How do you get an antibody to hold a surface that is crowded with charges of both signs? That was the problem posed by the archaeal large ribosomal subunit protein uL29. Along its helices and loops, acidic and basic side chains lay side by side, so a charge that suited one neighbor could easily repel the next.

Here is the target sequence: MAVLRIKEIRDMEDRVLKEKVYQLQAELVKENSVSRRSGKNINTGRIKELKKAIARLLTVLKERGAS

And here is the starting antibody Fv: VH: EVQLVQSGAEVKKPGASVKVSCKASGFNIAYYLIHWVRQRPGQGLEWIGWILLEERETMFDPKFQGKARITVDASISTAYLELSRLRSDDTAVYYCSRTRLAYWGQGTLVTVSS VL: AVVMTQTPLSLPVTLGQPASISCKSSQSLLYNDLGKRFNWFQQRPGQSPKRLIYLVSNRDSGVPDRFSGSGSGTDFTLKISRVEAEDLGVYYCWQFQDDLGTFGQGTKLEIK

A model of the two together, with the target as the first chain:
């Protein structure tokens, strides 16, 4: 499932992008915790999409000199 | 400080073209979507389209496809909206905007009359 | 294309009383958990539009806390807890899904 598209990210303010990074990082920690407790990799697709979204956000923030 | 300063009012005859400018300051225009919006007299807001120069990409509401053209000259930090084959119902105030319409230019009145 | 339908189109109010404006989209705007593609705008007479609310419920800087936005899916609401004279004007909802924007028709907030 697509989380955020690059054009959506580029149309956001820096403060919003930073908030989204924090929110997605927190969600990633939660998803990793669920996977660990179950002993299964039940959320691998979601985890991959979260990581990809975080990377895109950080890239745009770096381009703007906000990282 | 983010600012968008637009060119002055225009008067055109039907069938002509017009090119409205939007000069940006306080940010690198290549990295942001620049939107265009119009408002016809006594009517609501109409979204026209956007440009993102960094990706060399534009998008338009289907209503404006083939009618509107959006460009950016990054060397002078200026976006342009060009409208062709003007009709009287193209009379409107045209705005440029950035960041999901958080920042607005002051508007440019284009009057199309015979 | 996503159609945004505002109600009411004209909203007469008494100063100091609450006001509520509805906007309904023809498609769900909250497809993913991390993106909210809905915004509210105010246009005072003779002025450029001003964004009030972004991402459904976040007030822009300088917007008084008497303004609040809410909603999900296809149903969105702007509320003013106590209308002041400076709040008069036209309010628009705007969506930006799939790289395409659409405004609602506008709601004119005016004194009874």

Residues were numbered sequentially along each chain, without an antibody numbering scheme. Every complex was a model, and every binding outcome a prediction drawn from it. Each mutant was compared with the best design so far, which I'll call the template.

We began with heavy-chain Y32K in CDR-H1, where the tyrosine packed against the target's Arg64. Predicted recognition of the target was far poorer than in the template. The mutant had no reliable pose, so I can only suggest that lysine lost the ring's packing and brought a positive charge too near the arginine.

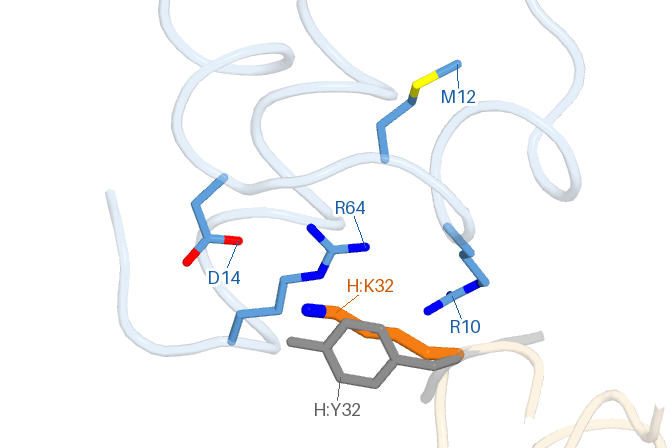
Heavy-chain Y32K near target Arg10, Met12, Asp14 and Arg64, with the old side chain gray, the new one orange and target residues blue. Each close-up shows one of several predicted models, with close polar atoms joined by dashes; some don't hold up in repeat predictions, and the text doesn't count them.

Heavy-chain A102M, in CDR-H3, replaced an alanine that just grazed the target's Glu13. Benchmarked against the template, it ranked lower for predicted binding. Methionine packed on Glu13, but that glutamate lost its salt bridge to light-chain Arg51, which probably cost more than the packing returned.

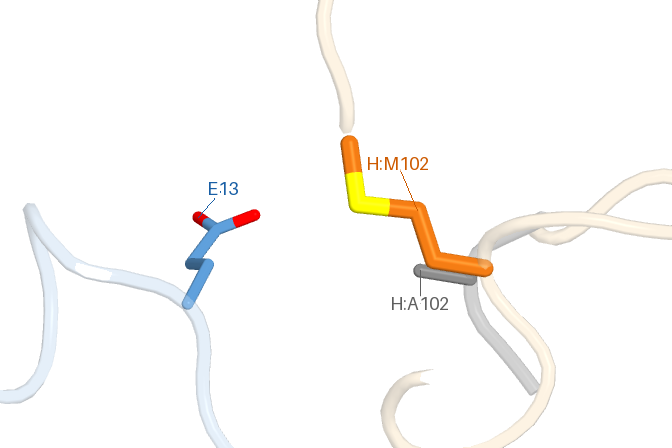
Heavy-chain A102M beside target Glu13.

Light-chain D60T, in CDR-L2, removed an aspartate lying close to the like-charged Glu13. The mutant was predicted to keep roughly the template's affinity. Threonine made no lasting target contact, and the repulsion it relieved had apparently been minor.

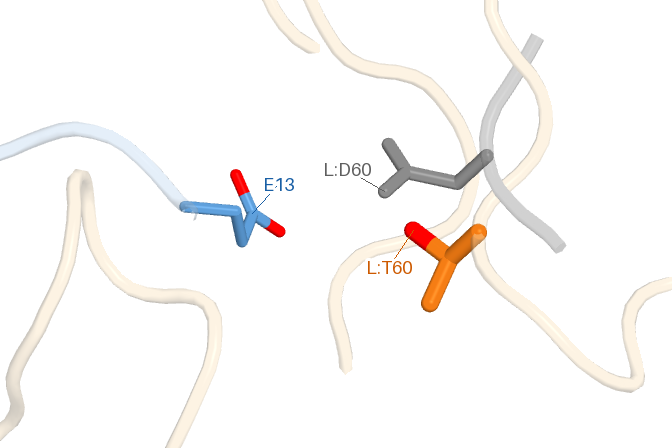
Light-chain D60T near target Glu13.

Heavy-chain E55Y changed a CDR-H2 glutamate that had no consistent contact with the target. With it in place, the modeled binder held the target more loosely. Tyrosine reached the target's Ile6, while light-chain Tyr54 lost its packing on Val16. Perhaps accommodating the ring disturbed the fit elsewhere.

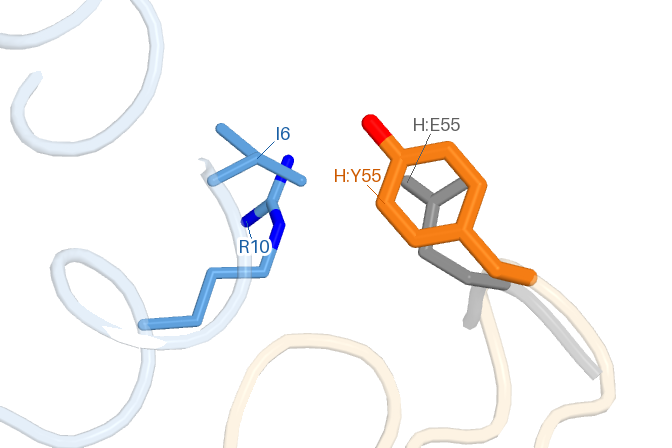
Heavy-chain E55Y with target Ile6 and Arg10.

Heavy-chain Y32M returned to the tyrosine resting on Arg64. Following this substitution, the binder was expected to bind about as tightly as the template. Methionine also packed on Arg64, and some new packing appeared elsewhere. A sizeable, uncharged side chain seemed able to stand in for the ring.

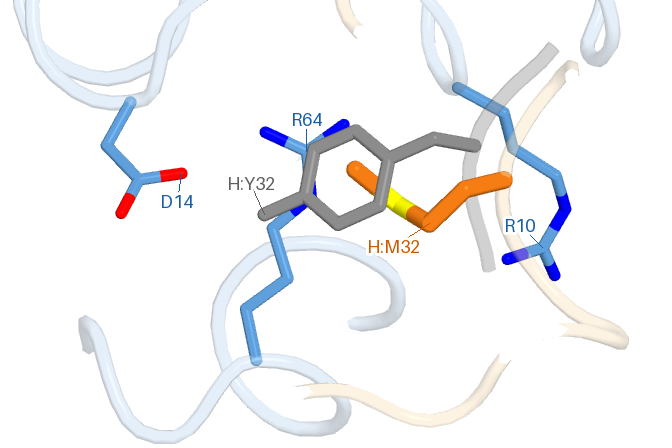
Heavy-chain Y32M among target Arg10, Asp14 and Arg64.

Heavy-chain T99Y altered a CDR-H3 threonine that made a backbone hydrogen bond to the target's Asp11 and packed on Met12 and Glu13. Predicted binding deteriorated. Tyrosine kept those contacts, and heavy-chain Tyr32 gained a hydrogen bond to Arg64, but heavy-chain Leu33 came off Arg10. The larger ring may have crowded this spot.

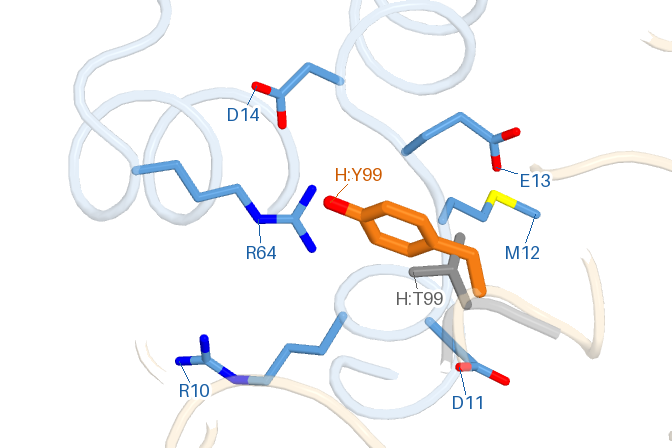
Heavy-chain T99Y with target Arg10, Asp11, Met12 and Glu13.

Heavy-chain E57D shortened a CDR-H2 glutamate that packed against the target's Lys7 and formed a salt bridge with it. Predicted recognition was about equal to the template's. Aspartate preserved both interactions, presumably because the flexible lysine could reach either acid.

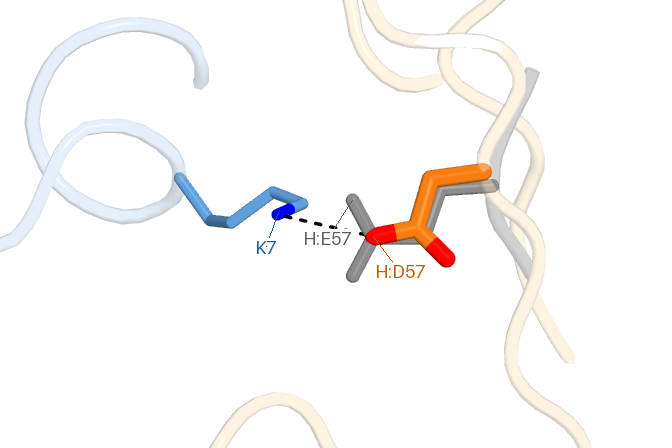
Heavy-chain E57D facing target Lys7.

Heavy-chain R100Q, in CDR-H3, replaced an arginine that packed on Asp11 and Met12, with a backbone hydrogen bond to Asp11. Against the template, it ranked higher for predicted binding, and it became the new template. Glutamine kept those contacts. Meanwhile, heavy-chain Tyr32 gained a hydrogen bond to Arg64, and light-chain Asn32 and Leu34 engaged the target's Glu8. Notice that the arginine had shown no salt bridge, so a smaller, neutral residue may have let the loops settle at little cost.

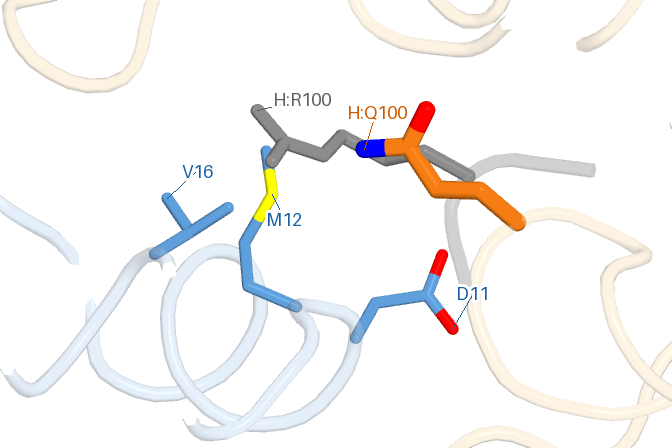
Heavy-chain R100Q with target Asp11, Met12 and Val16.

Heavy-chain L33Q changed a CDR-H1 leucine that now packed on Lys7 and Asp11. The mutant was predicted to gain affinity, and it was carried forward along with R100Q. Glutamine packed on Asp11 alone, and the interface rearranged. In the heavy chain, Tyr31 engaged Arg64, Tyr32 moved its hydrogen bond to Asp14, and His35 and Trp50 lost contacts with Asp11 and Lys7, respectively. A neutral amide plausibly suited these polar surroundings, though the rearrangement may have mattered as much.

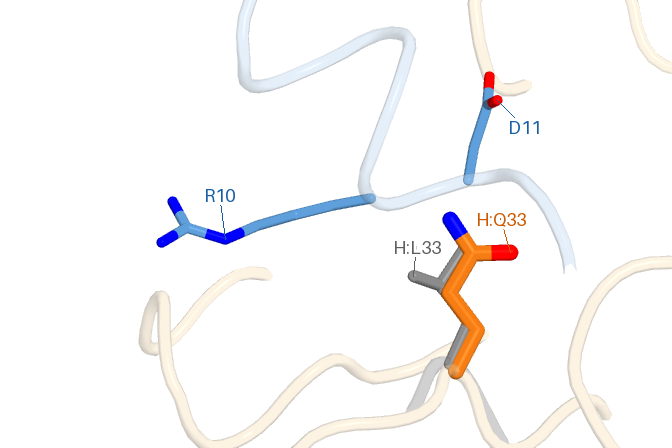
Heavy-chain L33Q near target Arg10 and Asp11, with the old binder superimposed on the new pose.

Light-chain F96K, in CDR-L3, replaced a phenylalanine packed on Asp11. The modeled binder held the target about as before, so the template stood. Lysine formed a salt bridge with Asp11, but heavy-chain Gln100 lost its packing on Met12, and light-chain Leu34 lost the target's Leu17. Gains and losses seemed to cancel.

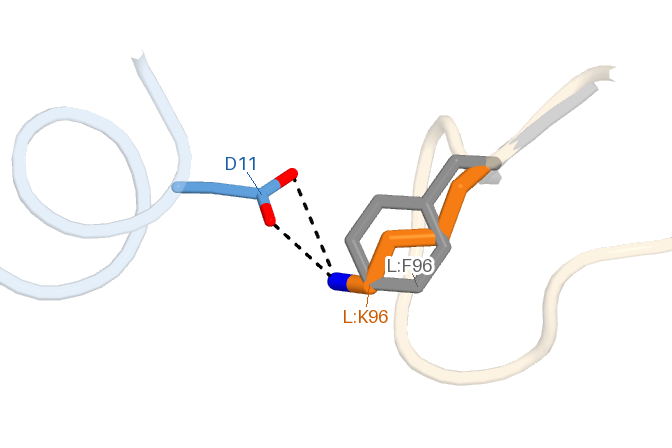
Light-chain F96K beside target Asp11.

Heavy-chain E54K reversed a CDR-H2 charge that formed a salt bridge with Arg10 while sitting near the target's Glu63. The mutant was expected to bind about as tightly as the template. Lysine paired with Glu63 and lay against Arg10. Here was our opening problem in miniature: either charge met both a partner and a repelling neighbor.

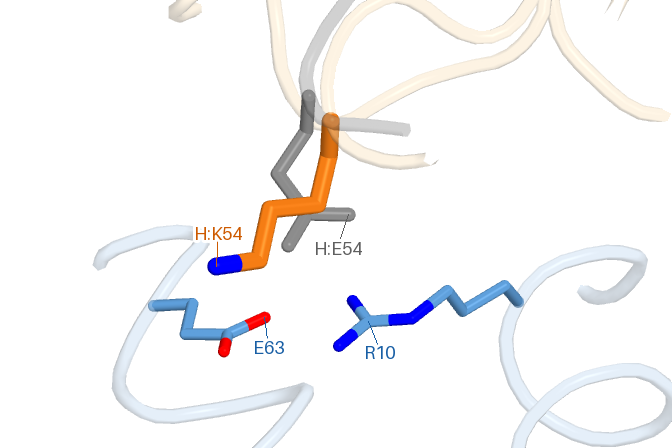
Heavy-chain E54K between target Arg10 and Glu63.

Heavy-chain Y32N replaced a tyrosine that by now hydrogen-bonded to Asp14 and packed on both Asp14 and Arg64. Predicted binding deteriorated sharply, and no dependable pose emerged. Recall that methionine had been tolerated in an earlier template and lysine had not. Together, these results suggested a need for uncharged, largely nonpolar bulk.

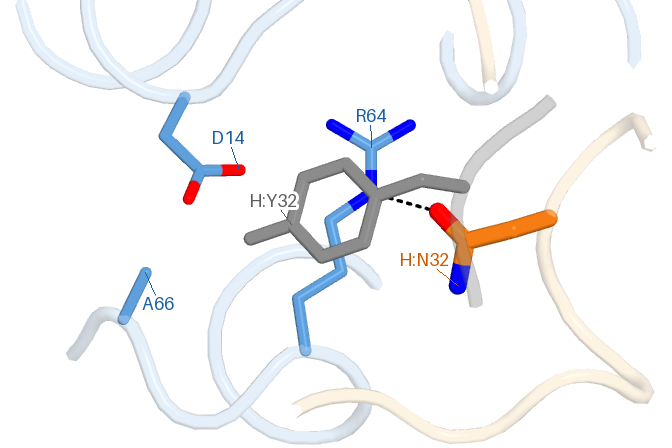
Heavy-chain Y32N near target Asp14, Arg64 and Ala66.

Heavy-chain L52I exchanged a CDR-H2 leucine, packed on Arg10, for its isomer. Predicted recognition was poorer than in the template. Isoleucine held no steady contact with the target. It branches closer to the backbone, and that shape probably failed to meet the arginine.

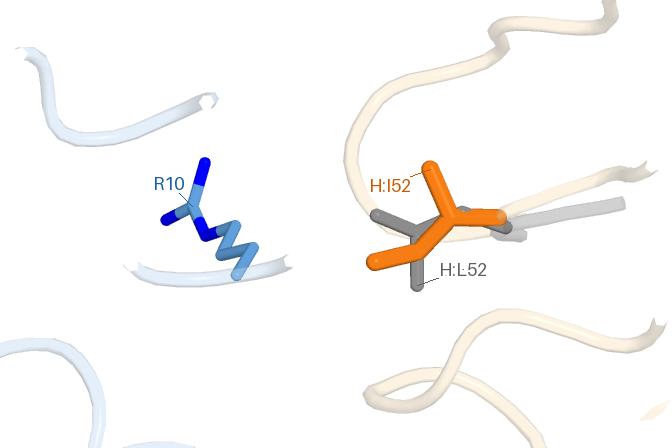
Heavy-chain L52I beside target Arg10.

Heavy-chain Y31L changed a CDR-H1 tyrosine that packed on Glu63 and Arg64, with a backbone hydrogen bond to the latter. It ranked below the template for predicted binding. Leucine retained these contacts, while heavy-chain Gln100 moved its hydrogen bond from the backbone of Asp11 to that of Glu13. That shift, or the loss of the broad ring, may have been responsible.

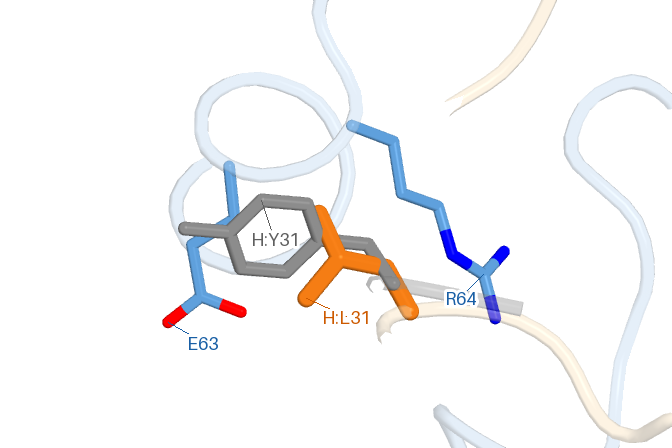
Heavy-chain Y31L against target Glu63 and Arg64.

Heavy-chain A102E revisited the alanine at the edge of Glu13. This mutant was predicted to gain affinity, and it became the template. Glutamate packed on Glu13 despite their like charges, and light-chain Asp33 lost its packing on the target's Leu4. Unlike methionine earlier, it left the light-chain Arg51 salt bridge intact, but the contacts did not explain the gain.

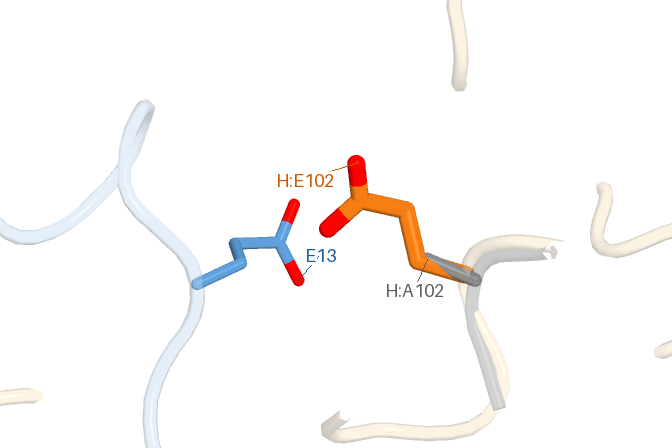
Heavy-chain A102E beside target Glu13.

Heavy-chain Q33K replaced the glutamine packed on Asp11. With this substitution, the modeled binder held the target far more loosely. Lysine made a salt bridge to Asp11, yet heavy-chain Leu52 and Glu55 lost their packing on Arg10, and heavy-chain Gln100 lost Met12. A positive charge so near Arg10 may have disrupted more than leucine or glutamine did.

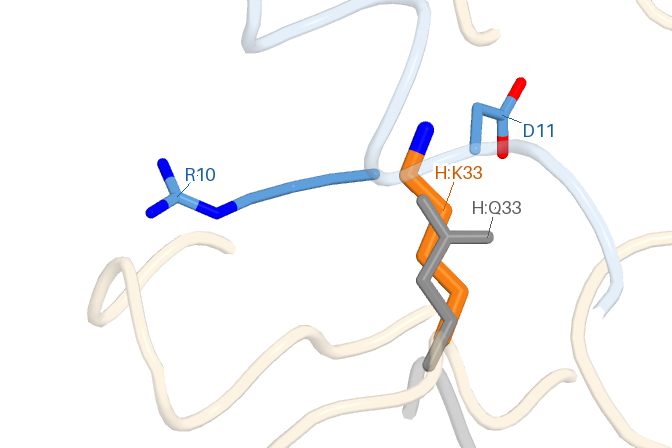
Heavy-chain Q33K near target Arg10 and Asp11.

The best design overall therefore carried heavy-chain L33Q+R100Q+A102E. Its predicted binding was far better than that of the starting antibody, and its interface was modeled with confidence.

Here is its sequence: VH: EVQLVQSGAEVKKPGASVKVSCKASGFNIAYYQIHWVRQRPGQGLEWIGWILLEERETMFDPKFQGKARITVDASISTAYLELSRLRSDDTAVYYCSRTQLEYWGQGTLVTVSS VL: AVVMTQTPLSLPVTLGQPASISCKSSQSLLYNDLGKRFNWFQQRPGQSPKRLIYLVSNRDSGVPDRFSGSGSGTDFTLKISRVEAEDLGVYYCWQFQDDLGTFGQGTKLEIK

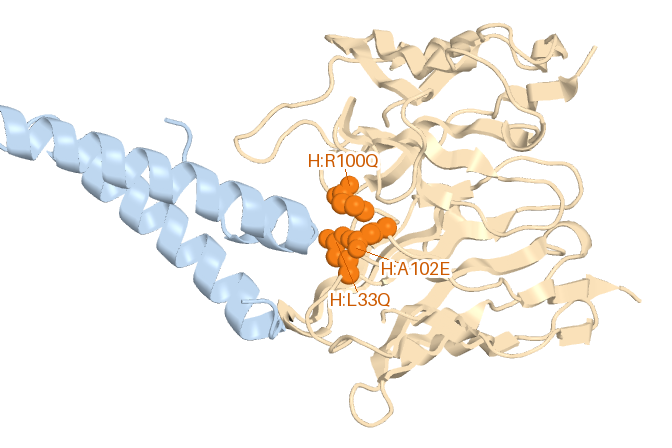
The final complex, with the target pale blue, the binder pale orange and the side chains that differ from the start as orange spheres.

So what did this target want? In the heavy chain, the predictions favored broad, uncharged side chains against Arg64: tyrosine at 31, and tyrosine or methionine at 32. Around Asp11 and Met12, they favored neutral glutamines at 33 and 100 and a compact threonine at 99. Arg10 was best served by leucine at 52, with glutamate at 55 supplying a salt bridge in the final model. Lys7 accepted either acid at 57, and Glu13, unexpectedly, favored glutamate at 102.

The light chain completed the modeled interface. Its Leu34, Tyr54 and Leu55 covered hydrophobic target residues, including Val16 and Leu17, while its Arg37, Arg51, Asp60 and Asp99 paired with Asp11, Glu13, Arg15 and Lys7, respectively. Of these positions, only 60 was varied.

The predictions argued against lysine at heavy-chain 32 or 33, asparagine at 32, leucine at 31, isoleucine at 52, tyrosine at 55 or 99, and methionine at 102. Above all, they discouraged chasing a salt bridge at the expense of neighboring contacts: none of the lysines introduced to this crowded surface improved predicted binding, even when it found an acidic partner.